User: How can a nanobody cover a greasy, largely helical patch ringed by lysines without burying those charges unpaired?

Model: That is the problem posed by this SCP2 domain-containing protein from Bacillota. Every structure and binding outcome here is computed, and none is measured.

Target: MTKESIPSAENFFQEYWKDAKTKEDGLAEELCGTLQFDFRPSEDGVFVIRVENGKLLPLERTAVPNPTMSIRVGFPDFYKVKIGEEKFWKLLLFRKVKISGDKSFTKNFAAAGIN

Starting nanobody: QVQLQESGGGLVQAGGSLRLSCAASERLTSNHVIGWFRQGPGKEREFAAAINMRNGKLYYADSVKGRFTISRDNDKNTVYLQMNSLKPDDTAVYYCAAIYYYGRDGLSPSDVDLYWGQGTQVTVSS

Here is the predicted structure of the unmutated complex.
Amino acid sequence: MTKESIPSAENFFQEYWKDAKTKEDGLAEELCGTLQFDFRPSEDGVFVIRVENGKLLPLERTAVPNPTMSIRVGFPDFYKVKIGEEKFWKLLLFRKVKISGDKSFTKNFAAAGIN
Amino acid sequence: QVQLQESGGGLVQAGGSLRLSCAASERLTSNHVIGWFRQGPGKEREFAAAINMRNGKLYYADSVKGRFTISRDNDKNTVYLQMNSLKPDDTAVYYCAAIYYYGRDGLSPSDVDLYWGQGTQVTVSS
């Protein structure tokens, strides 16, 4: 078994988007909105997943005004949660993450199996 | 949906003590983390102390370790913050918060809910 280092945010989100794209048929047919992952001020930057009529558009790197939902956090902390080495509630507790917007948007992602 | 009510705030001289209470409107389950947060003048709300209701683990900010103690009374559905050796820098509105996490992991925003109390003022005079 090889030890794996933390991937770059770019590599992580390219794989995340590819996986999400395979599951887009589970999204509500009229779902529209933007899910923003904001890792600024670090150079990891911003990733935006845009959905139009239940379909994922290509991954975007430019912050959008008034995203449907936005998660602001450091990428290393975010990644630790994704691999099970940290809990999201701990990031909330220690004020390491800020969430704004409509959480129901991500419930639609979860219903499609996009986590 | 749990509602939280803080009490016990007030004016106290530096070096003094206060005990804050956070009463929950419904029974707190093993899926709750109860925390105390504070917001000083001109500052952002920051973490002070918390208790994980599942395993009783306690968490403290470095700025309050050794001076503040969090505890619970499950029969009264209440969490307490004992604050000793108070300093003027401890002056803040203190908020109780409940984090409820669904299932096993809390891996995304949809896996958690966060509820805030209304806050209670603590003023420490020099």

Numbering is sequential along each chain, not by an antibody scheme. Substitutions are always in the binder, and each step builds on and is compared with the running best.

User: What happens with V to M at position 33 and P to E at position 109?

Model: The pair is predicted to bind far worse, with no reliable pose. Originally, V33 in CDR1 rests on target W89 and L93, and P109 in CDR3 on target M69, I71, F88 and I99. Glutamate may be unwelcome in such greasy surroundings.

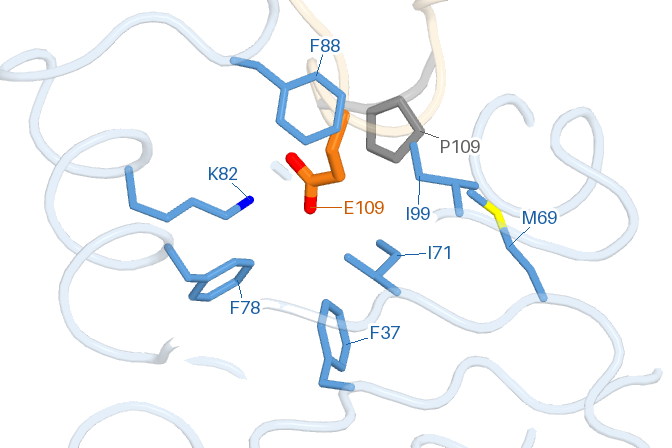
P to E at position 109 near target I71 and F88, with the old side chain gray, the new orange and target residues blue. These views use one predicted model apiece and draw its polar contacts as dashes; the text follows the consensus of the predictions, so the two can differ.

User: And H to Y at position 32, L to R at position 107 and S to N at position 108?

Model: These are predicted to boost binding and become the running best. R107 only grazes target V81, where leucine packed, while positions 32 and 108 contribute little contact before or after. Binder D105 and G106 gain backbone hydrogen bonds with target W89, suggesting a better-seated CDR3.

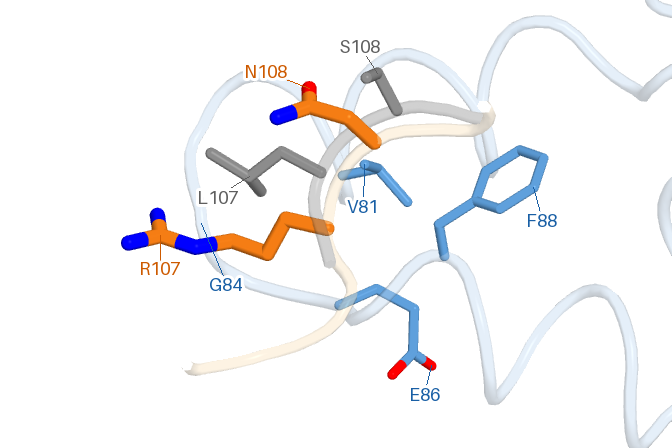
L to R at position 107 and S to N at position 108, with target V81 and F88.

User: What about A to Y at position 50, Y to L at position 59 and D to W at position 105?

Model: The model finds binding far less likely. In CDR2, Y50 reaches beyond target L93 to W89 and F94, but L59 keeps only F94, losing W89 and K90. W105 gives up aspartate's hold on target K87 and W89.

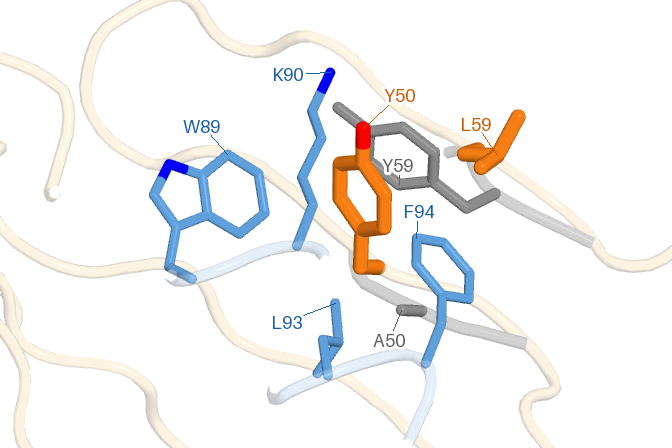
A to Y at position 50 and Y to L at position 59, with target W89, L93 and F94.

User: V to P at position 33, G to D at position 106 and P to S at position 109?

Model: They are predicted to be strongly deleterious, leaving no dependable pose. Binder G106 hydrogen-bonds backbone to backbone with target F88 and W89, an approach that a side chain could obstruct.

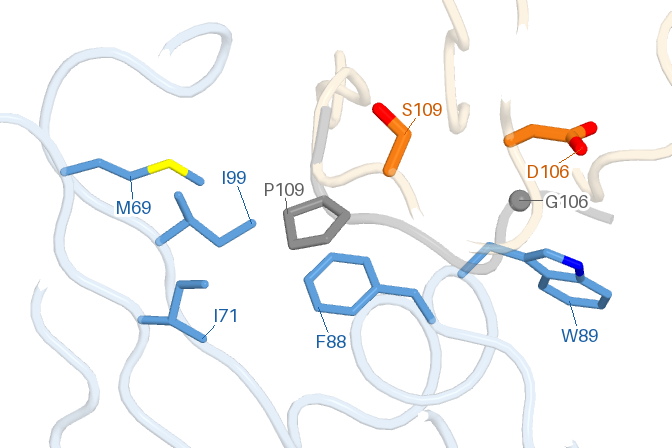
P to S at position 109 and G to D at position 106, overlaid on the earlier pose near target F88 and W89.

User: How about A to I at position 50 and Y to F at position 101?

Model: This is predicted to diminish binding sharply. F101 still meets target W89, but I50 only brushes target L93, which alanine packed against. Binder V33 and F47 lose L93 too, so extra bulk may push that surface away.

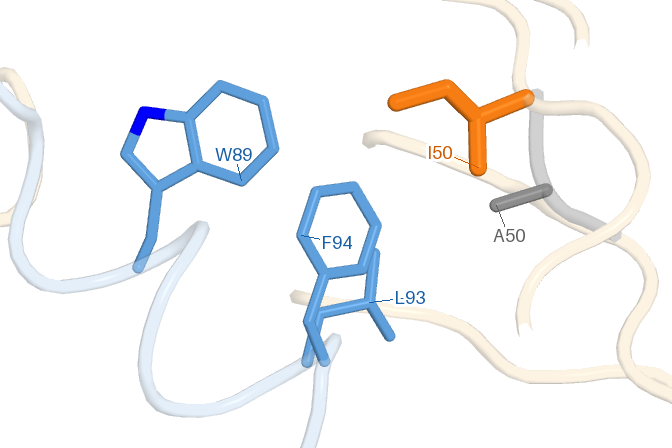
A to I at position 50, with target L93 and F94.

User: Y to L at position 101 and P to A at position 109?

Model: The pair is predicted to bind better and is carried forward. L101 keeps target W89, while A109 keeps target F88 but loses I71. Binder R107 gains a backbone hydrogen bond with F88, so the loop may settle more favorably.

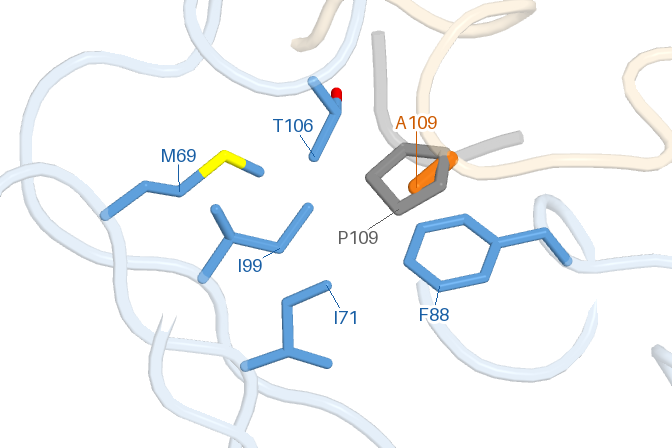
P to A at position 109, with target I71 and F88.

User: Then Y to W at position 59, L to V at position 101 and Y to L at position 102?

Model: The variant is predicted to bind worse. W59 still covers target W89, L93 and F94, V101 still meets W89, and position 102 loses only a glancing contact with target K107. The contacts don't explain the decline.

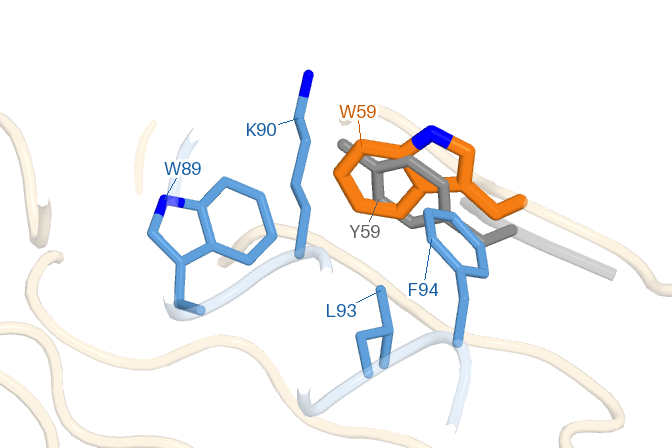
Y to W at position 59, with target W89, L93 and F94.

User: V to K at position 33, G to S at position 106 and A to L at position 109?

Model: Binding is less likely, by the model. K33 stays on target W89, and L109 adds target F37, I71 and T106. However, S106 loses its backbone bond with W89, and binder R107 its bond with target F88. Extra packing apparently doesn't compensate.

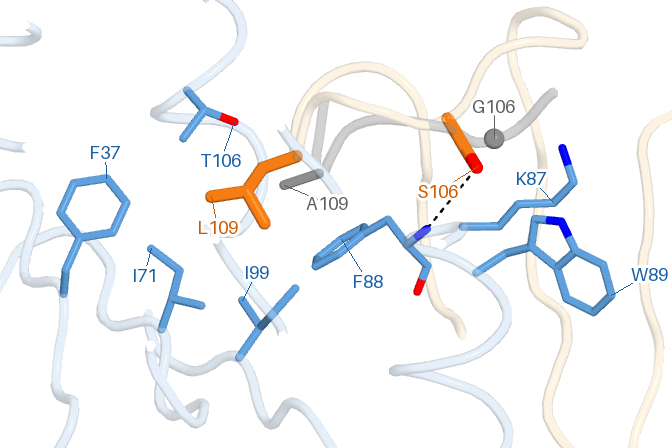
A to L at position 109 and G to S at position 106, with target I71, F88 and W89.

User: What of V to N at position 33, I to V at position 99 and D to E at position 105?

Model: They are predicted to bind much worse. N33, V99 and E105 retain target W89, L93 and the K87 salt bridge, respectively. Binder R107 loses its backbone bond with target F88, but the size of the drop is unexplained.

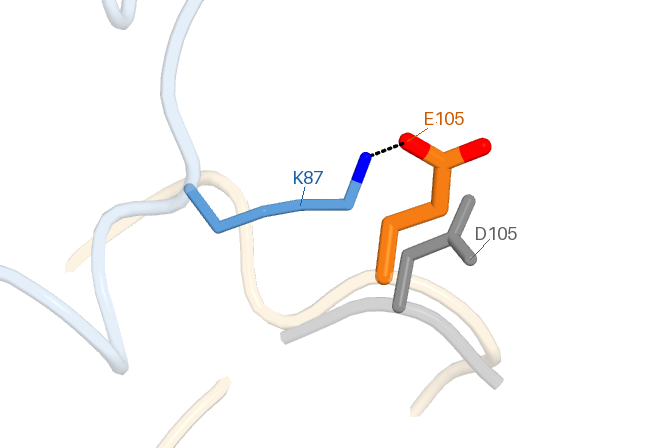
D to E at position 105, with target K87.

User: Y to P at position 59 with I to V at position 99?

Model: That is predicted to be highly deleterious, and no trustworthy pose emerges. Proline removes the ring covering target W89, L93 and F94 and may distort the strand, while valine offers L93 less surface.

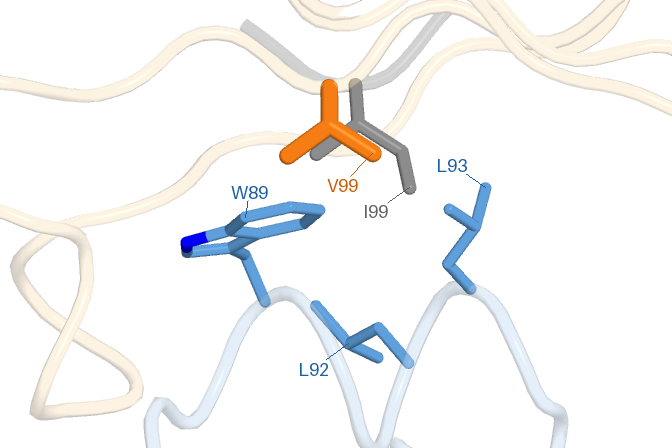
I to V at position 99, with target L92 and L93.

User: Y to L at position 59, L to S at position 101 and Y to K at position 102?

Model: These are predicted to diminish binding. L59 loses target L93 and F94, and S101 hardly reaches target W89. K102 sits near target K107, where like charges probably repel.

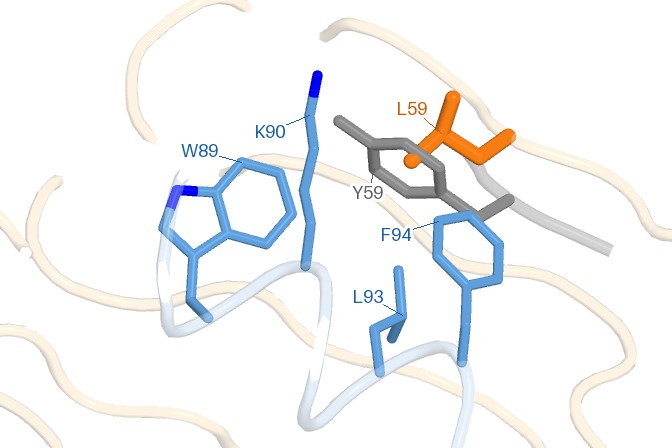
Y to L at position 59, with target W89, L93 and F94.

User: R to N at position 107 and V to D at position 112?

Model: The design becomes far less likely to bind, by the model. Valine in CDR3 nestled among target F88, W89 and L92, a poor home for a charge. Neither new residue holds a contact, and binder G106 loses its backbone bonds.

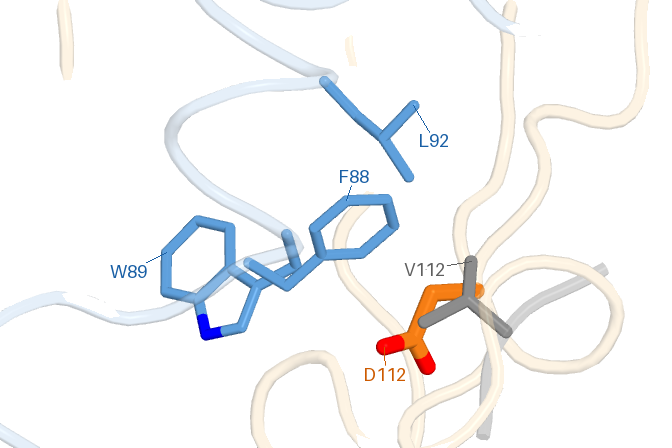
V to D at position 112, with target F88, W89 and L92.

User: Y to Q at position 59, I to L at position 99 and V to A at position 112?

Model: The trio is predicted to bind far worse and cannot be placed confidently. Glutamine and alanine both offer less nonpolar surface around target W89, and leucine changes the shape facing target L93. Any of them could be responsible.

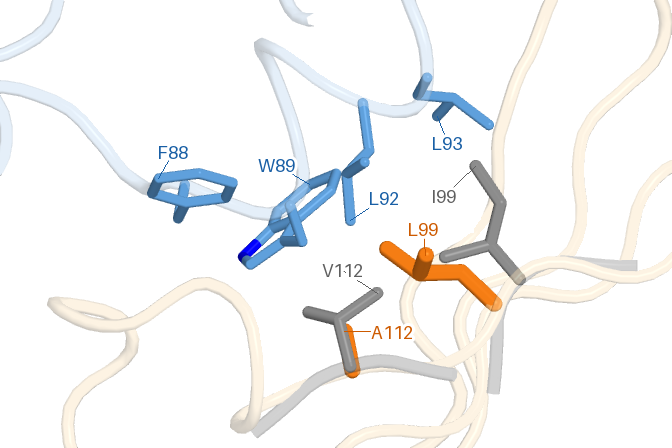
V to A at position 112 and I to L at position 99, with target F88, W89, L92 and L93.

User: D to E at position 105 and D to Q at position 113?

Model: The pair is predicted to be deleterious. E105 touches target K87 and W89 but lacks aspartate's salt bridge to K87, and neutral Q113 drops the bridge to target K107. Pairing those lysines seems to matter.

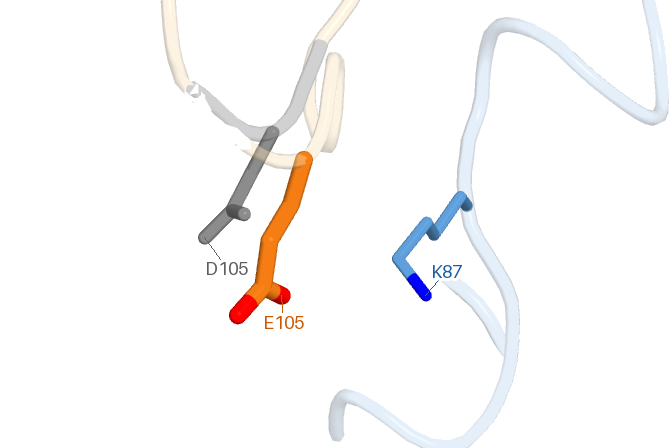
D to E at position 105, with target K87.

User: N to H at position 52, Y to K at position 100 and R to E at position 104?

Model: Together they are predicted to be beneficial and give a new running best. H52 in CDR2 packs against target W89, which asparagine only skimmed. E104 edges toward target K87, plausibly a better charge match than arginine. Position 100 has no lasting contact either way.

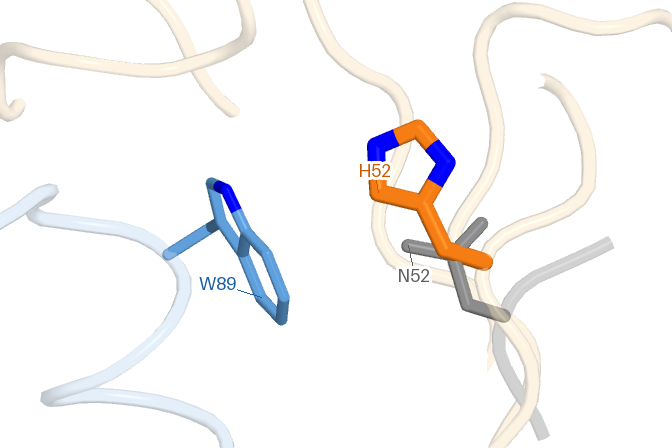
N to H at position 52, with target W89.

User: I to F at position 99 and Y to H at position 102?

Model: These are predicted to boost binding and are kept. F99 covers target L92 as well as L93, perhaps filling the space better. H102 loses the faint contact with target K107, binder V112 leaves target F88, and framework E44 gains a salt bridge with target K98.

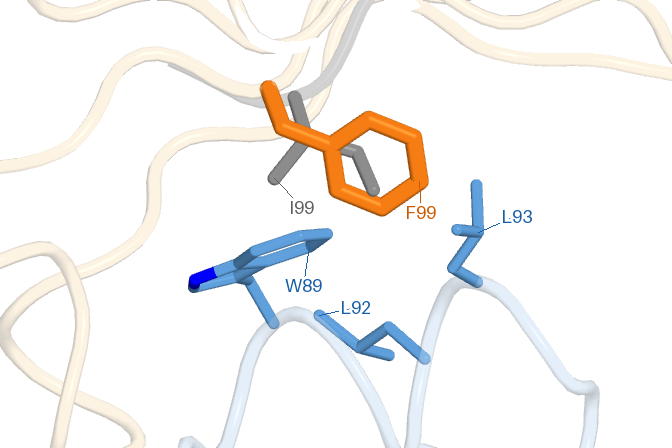
I to F at position 99, with target L92 and L93.

User: Which design is best overall, and what does this target want?

Model: That last design is best, and is predicted to bind far better than the start.

Final nanobody: QVQLQESGGGLVQAGGSLRLSCAASERLTSNYVIGWFRQGPGKEREFAAAIHMRNGKLYYADSVKGRFTISRDNDKNTVYLQMNSLKPDDTAVYYCAAFKLHGEDGRNASDVDLYWGQGTQVTVSS

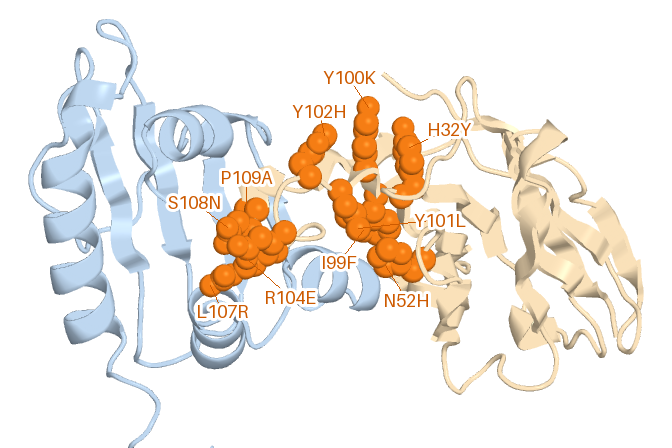
The final complex, with the target pale blue, the binder pale orange and side chains that differ from the start as orange spheres.

The predictions favor a nonpolar cover over the target helix running from F88 to F94. Binder V33, H52, Y59, L101 and V112 surround target W89, while binder F37, F47, a small A50 and an aromatic F99 meet target L93. CDR3 hydrogen-bonds to the target backbone through G106 and R107, with a compact A109 against target F88. At the rim, acidic binder residues suit the lysines: E104 and D105 near target K87, D113 at K107 and E44 at K98.

Substitutions always came in groups, so individual credit is uncertain. Still, the predictions argue against bulk at binder position 50, a side chain at 106, charge at 109 or 112, shrinking 99 or 112, and replacing V33, Y59 or D105.